# Fitting a nanobody to a helical site on a glyoxalase

This site on a glyoxalase from Bacteroidota mixes aliphatic and aromatic side chains with polar and charged ones on a largely helical surface. A binder must cover the oily patches while leaving nearby polar groups either a partner or access to water.

Target sequence, possibly a single domain: MASKRHLKKNIQAITSDLVNYLYIKRSFLNELSDEKFYEALRKIVAINNEFLSRSNRPKGKNNSKTIKTYYKQLIADFNAQINEVLSIVDETVKDEKKK

Starting nanobody: QVQLVESGGGLVQAGGSLRLSCAASGNISNFNVMGWYRQTPGSQRELVATIILINNIFAGNTNYVDSVKGRFTISGDNAKNTVYLQMSSLKPEDTAVYYCNLVQVDSSTGEVYDYWGQGTQVTVSS

Co-folded model of the target and the binder:
Amino acid sequence: MASKRHLKKNIQAITSDLVNYLYIKRSFLNELSDEKFYEALRKIVAINNEFLSRSNRPKGKNNSKTIKTYYKQLIADFNAQINEVLSIVDETVKDEKKK
Amino acid sequence: QVQLVESGGGLVQAGGSLRLSCAASGNISNFNVMGWYRQTPGSQRELVATIILINNIFAGNTNYVDSVKGRFTISGDNAKNTVYLQMSSLKPEDTAVYYCNLVQVDSSTGEVYDYWGQGTQVTVSS
């Protein structure tokens, strides 16, 4: 119970921080195109909604070992999707260097 | 469809304070970023401050342009779908039309929408 509330709080905090990062990159630094900004924003919203939903409804049999494995995989998947968004944001900067 | 109505602008002496309000109505309650922009004649709109609203709950994440940090505070009232910009220590260069903005992502279609209010004039006299 306490770790479930902590997980949901962290999901929302991380996705909110990432949205702020998008605004800084696009609006204050001019380092992110509108196209990539909206693409990243769509992904962040999808991540937020998906992982809040998954954190409320674990799958598997009702035993502590299966539930622990479920949440471990959930956190790994969340981090992977966050990294995908960062790739989009950093890709704009890296694209300048790639060529 | 979303409608945004700004209020609270006016004429104020330098060093004074104003509180702008932006009431949002319509299909609100997904993931939204609300913010304030300002514009002087002949210039592009400048982002002033943002605040994030998730499921009609302000997440507390805020951001400000450097020129207003420490003087302006953006906040929200979750029950009223209203965002405020508290403006203190106002300077003549803060004179502009202030616009409320909402960026909304439709979770069912993935479409992203920008909504703008009509603007409210803030004039800071020396």

Every structure and binding outcome here is computed, and none is measured. Residues are numbered sequentially along each chain, without an antibody scheme. Each variant is compared with the working design, the best so far, and its substitutions are kept only where stated.

## 1. I54H and V112M

What follows from I54H in the binder's CDR2 together with V112M in CDR3?

Result: The predicted effect is negative. Binder Val112 originally rests against target Tyr38 and Arg42, while Ile54 only grazes the site. The variant cannot be placed reliably, so its contacts are unknown and neither substitution can be singled out.

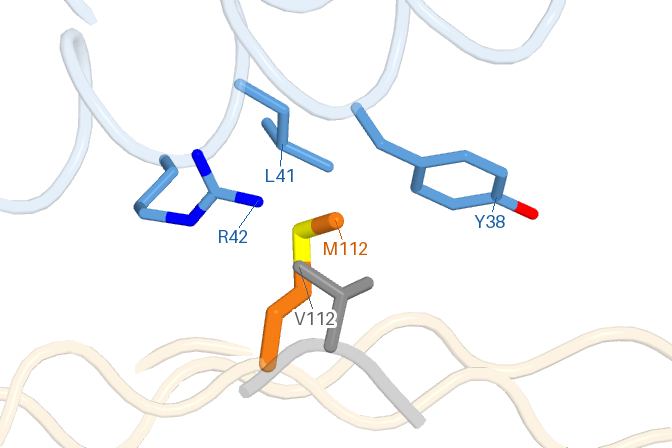
V112M, with the old side chain gray, the new one orange, and target Tyr38, Leu41 and Arg42 blue. Each close-up shows one of several predicted models, with close polar atoms joined by dashes; only those that persist from model to model count as bonds in the text.

## 2. V33N

How does the binder respond to V33N in CDR1?

Result: This substitution has a negative predicted effect. The valine lies against target Tyr23, and with asparagine no dependable pose emerges. A polar amide is probably a poorer partner for that aromatic ring.

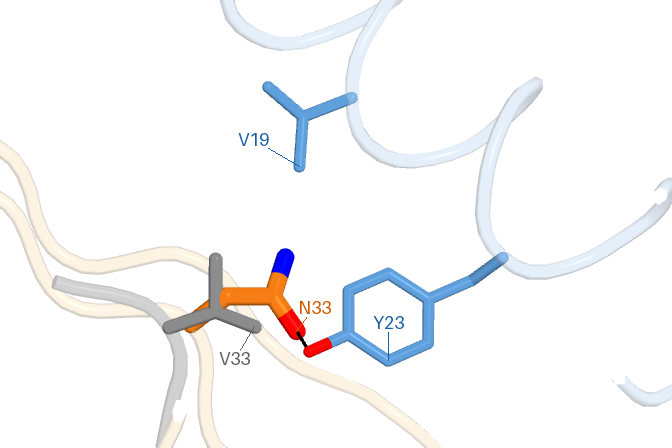
V33N beside target Val19 and Tyr23.

## 3. F31T

What happens when F31T puts a small polar side chain in CDR1?

Result: The predicted effect is roughly neutral. Phenylalanine touches target Val19 and Val45, whereas threonine makes no lasting contact. Binder Ile54 settles against target Asn48, which may offset the loss.

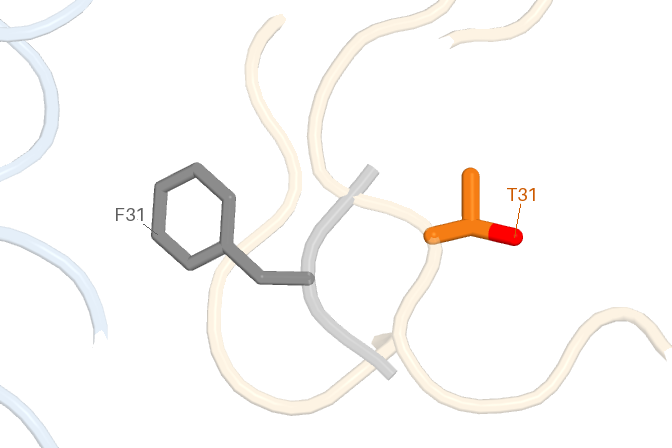
F31T, with the old binder overlaid on the new pose.

## 4. V112E

What does a carboxylate in CDR3 do in V112E?

Result: The prediction is negative. Valine packs against target Tyr38 and Arg42, but the glutamate variant has no trustworthy placement. Despite the nearby arginine, compact nonpolar packing seems to suit this position better than an opposite charge.

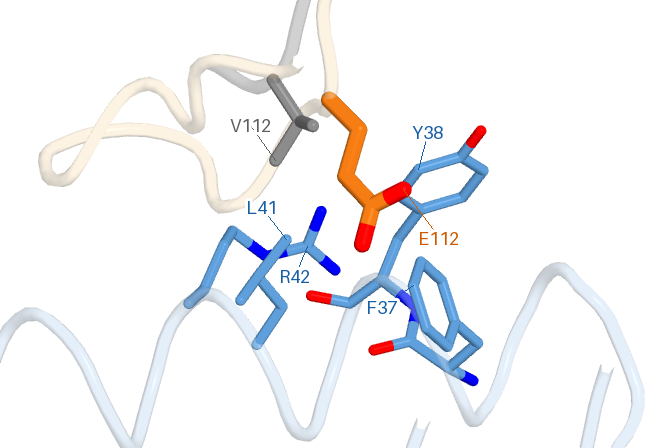
V112E overlaid on the earlier design's pose, with target Phe37, Tyr38, Leu41 and Arg42.

## 5. G110N

How does adding an amide to CDR3 through G110N turn out?

Result: Predicted binding is essentially unchanged. Glycine and asparagine both merely brush target Arg42, so the amide appears to add little.

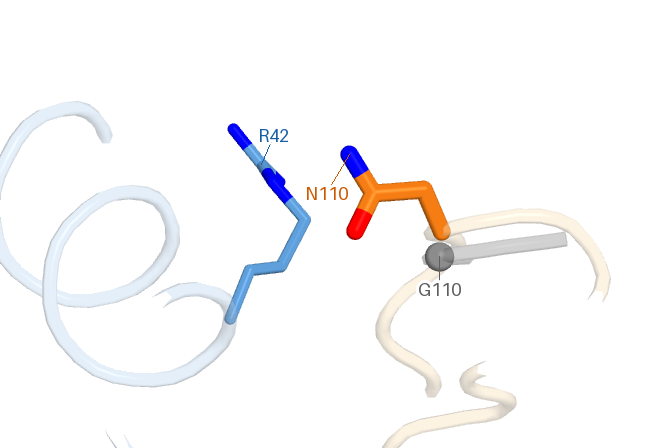
G110N near target Arg42.

## 6. D114E

What comes of lengthening a CDR3 acid with D114E?

Result: The predicted effect is large and positive, and D114E enters the working design. Aspartate hydrogen-bonds to target Tyr38. Glutamate keeps that bond and adds a salt bridge to target Arg26, presumably because its extra methylene supplies the reach. Binder Tyr37 also gains contact with target Ser27, and binder Val103 with target Phe37 and Leu41, while binder Asn61 loses its hydrogen bond to target Asp17.

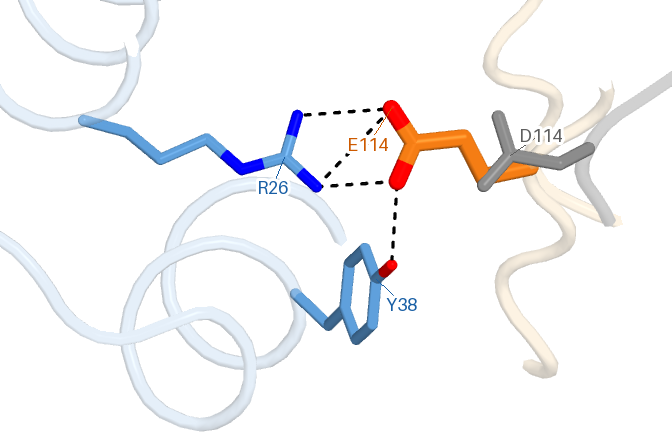
D114E with target Arg26 and Tyr38.

## 7. F31L

How does F31L, an aromatic-to-aliphatic exchange in CDR1, fare?

Result: A strongly negative effect is predicted. Both side chains touch target Val45, but binder Tyr37 parts from target Ser27, and binder Val103 from target Phe37. A wider shift may be responsible. Losing the ring is an incomplete explanation, since threonine is tolerated here before D114E.

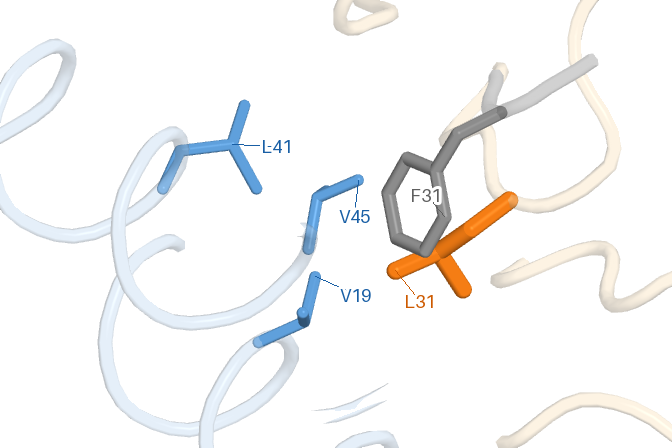
F31L among target Val19, Leu41 and Val45.

## 8. I52V and V105E

What is the effect of I52V in CDR2 combined with V105E in CDR3?

Result: For this pair, the prediction is negative. Binder Val52 preserves isoleucine's contacts with target Ser16 and Val19. Binder Glu105 gives up valine's packing against target Leu41 and Val45, only skimming Arg42 and Val45. Binder Phe31 and Ile54 gain contacts, while Val103 and Gly110 lose some. Charge beside a hydrophobic patch is a plausible cost, though the substitutions are not separated.

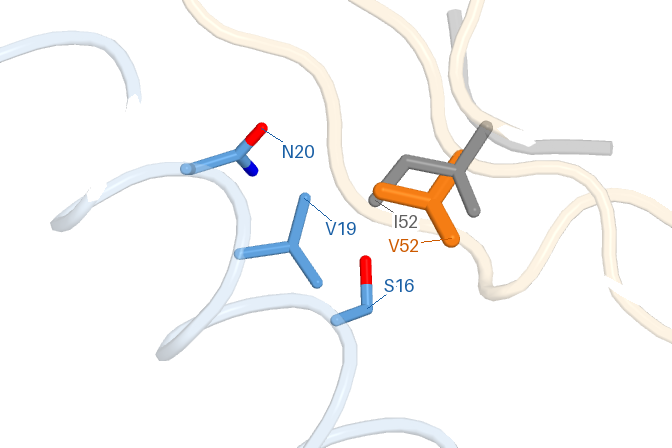
I52V beside target Ser16, Val19 and Asn20.

## 9. I52Q and V105A

What if the same positions take I52Q and V105A?

Result: The computed effect is again negative. Binder Gln52 retains the packing and adds hydrogen bonds to target Ser16. Binder Ala105 reaches target Val45 but not Leu41, and the backbone of binder Gly110 loses its hydrogen bond to target Arg42. The new bonds may not repay the cost of burying an amide or shrinking the CDR3 contact.

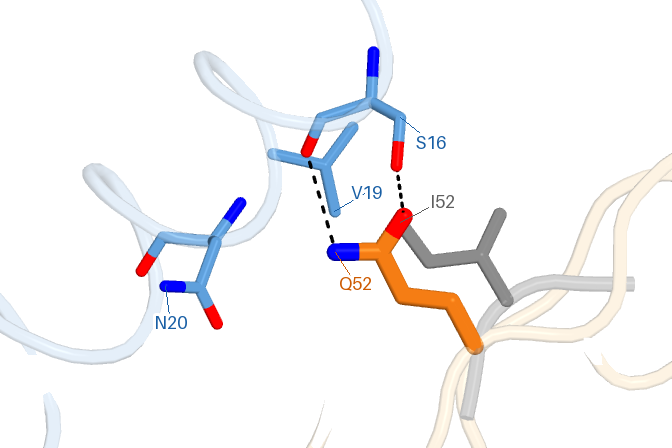
I52Q with target Ser16, Val19 and Asn20.

## 10. L53N

How does L53N, which makes CDR2 more polar, affect the design?

Result: Its predicted effect is positive, and L53N joins the working design. Neither side chain holds a persistent target contact. Binder Glu114 gains packing against target Tyr38, while binder Leu47 leaves target Tyr23. These contacts do not clearly explain the gain.

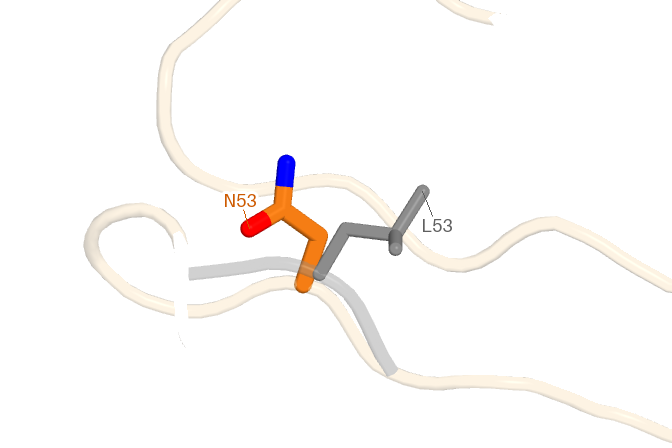
L53N, with no target residue close enough to draw.

## 11. I54R and V112G

What happens with I54R in CDR2 and V112G in CDR3?

Result: Together they have a negative predicted effect. Where isoleucine only grazes the surface, binder Arg54 hydrogen-bonds to target Thr15, Ser16, Asn48 and the Gln12 backbone. Binder Gly112, however, reduces valine's packing against target Tyr38 and Arg42 to a faint touch on Tyr38. That loss, perhaps with added loop flexibility, may outweigh the new bonds.

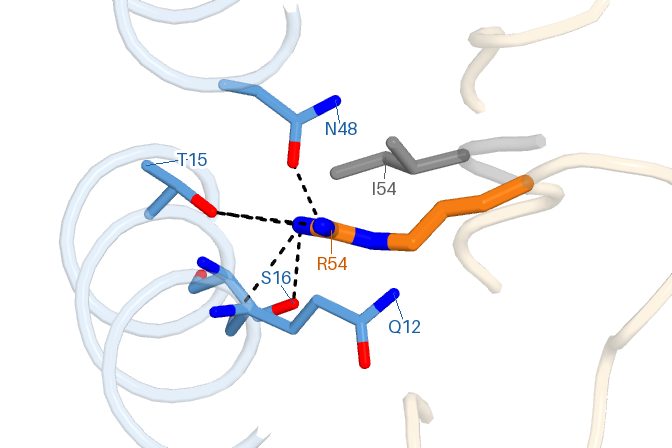
I54R among target Gln12, Thr15, Ser16 and Asn48.

## 12. I54V

What does shortening a CDR2 side chain through I54V do?

Result: The modelled effect is negative. Glancing contacts with target Thr15, Ser16 and Asn48 become equally light ones with Gln12 and Asn48, which explains little. Binder Glu114 also stops packing against target Tyr38, a possible indirect cost.

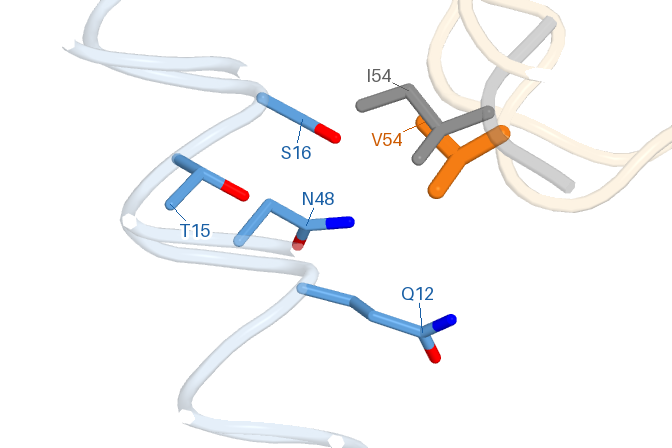
I54V near target Gln12, Thr15, Ser16 and Asn48.

## 13. I52L

How does CDR2 take the isomer swap I52L?

Result: The prediction comes out negative. Both residues sit against target Ser16 and Val19, so the contacts reveal no cause. Isoleucine's particular shape may fit better.

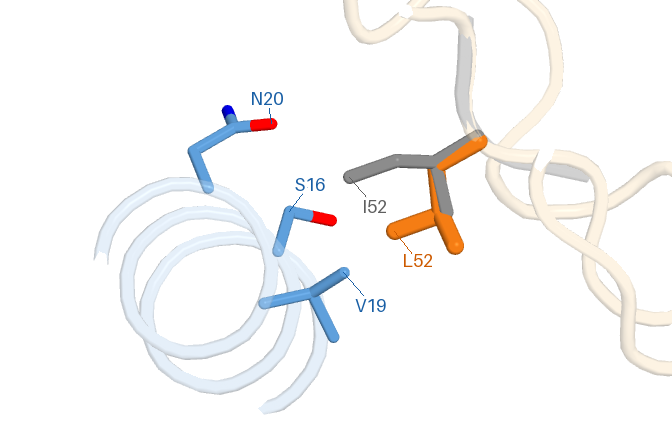
I52L beside target Ser16, Val19 and Asn20.

## 14. V105M and G110M

What follows when V105M and G110M place methionines in CDR3?

Result: A negative effect is predicted. Binder Met105 keeps target Val45 but trades Leu41 for Arg42, while binder Met110, like glycine, hardly meets that arginine. Glutamate and alanine at binder position 105 also lose target Leu41, suggesting that this contact matters, although each comes with another substitution.

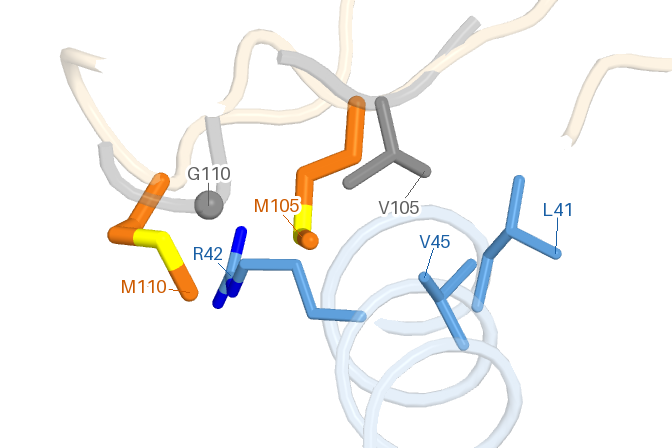
V105M and G110M with target Leu41, Arg42 and Val45.

## 15. F58L and V112G

How do F58L in CDR2 and V112G in CDR3 fare together?

Result: The predicted effect is large and negative. Neither residue at binder position 58 steadily engages the target. Binder Gly112 again forfeits the packing against target Tyr38 and Arg42, and binder Glu114 and Leu47 lose packing too. The missing valine is a likely contributor, but F58L may share responsibility.

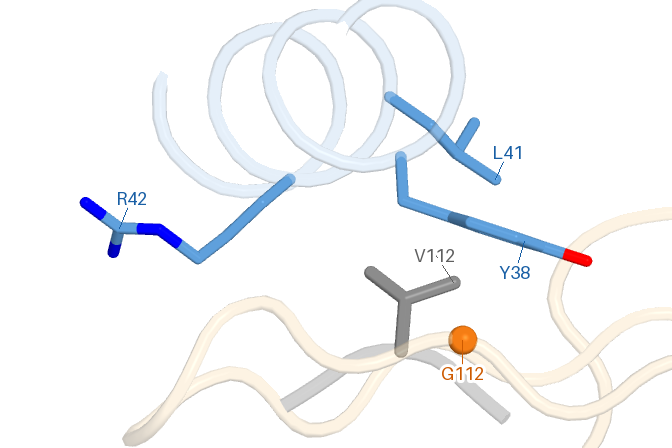
V112G near target Tyr38, Leu41 and Arg42.

## 16. I54R and G110S

What comes of pairing I54R in CDR2 with G110S in CDR3?

Result: The predicted effect is positive, and both enter the working design. Binder Arg54 replaces isoleucine's light contacts with hydrogen bonds to target Thr15, Ser16, Asn48 and the Gln12 backbone. Binder Ser110 rests against target Arg42, which glycine only brushes. Variant 11 has the same arginine bonds but lacks binder Val112, hinting that they pay off when CDR3 packing is preserved. Neither substitution is tested alone.

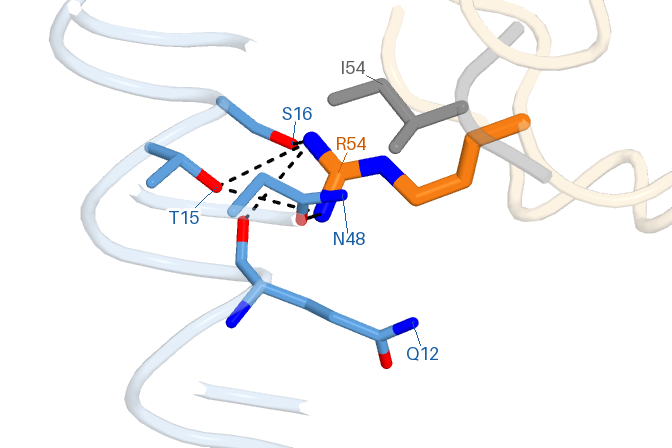
I54R with target Gln12, Thr15, Ser16 and Asn48.

## What this target asks of a binder

The best design carries L53N, I54R, G110S and D114E. Their combined predicted effect is strongly positive relative to the start, and the interface is modelled with confidence.

Final sequence: QVQLVESGGGLVQAGGSLRLSCAASGNISNFNVMGWYRQTPGSQRELVATIINRNNIFAGNTNYVDSVKGRFTISGDNAKNTVYLQMSSLKPEDTAVYYCNLVQVDSSTSEVYEYWGQGTQVTVSS

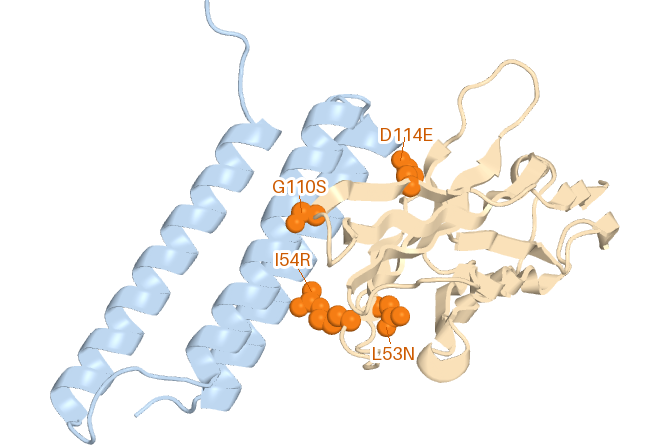
The final complex, with the target pale blue, the binder pale orange and the substituted side chains as orange spheres.

The predictions favor a nonpolar center flanked by polar side chains long enough to reach their partners. The clearest case is binder Glu114, which links target Arg26 and Tyr38. Binder Arg54, bonding around target Gln12, Thr15, Ser16 and Asn48, is favored in combination with binder Ser110. Binder Asn53 is favored without steady target contact.

For packing, the predictions favor keeping binder Val33 against target Tyr23, binder Ile52 against target Ser16 and Val19, and binder Val112 against target Tyr38 and Arg42. With less certainty, they also favor binder Val105 against target Leu41 and Val45. They argue against leucine at binder positions 31 and 52, asparagine at 33, valine at 54, and making the valines at 105 and 112 acidic, longer or smaller.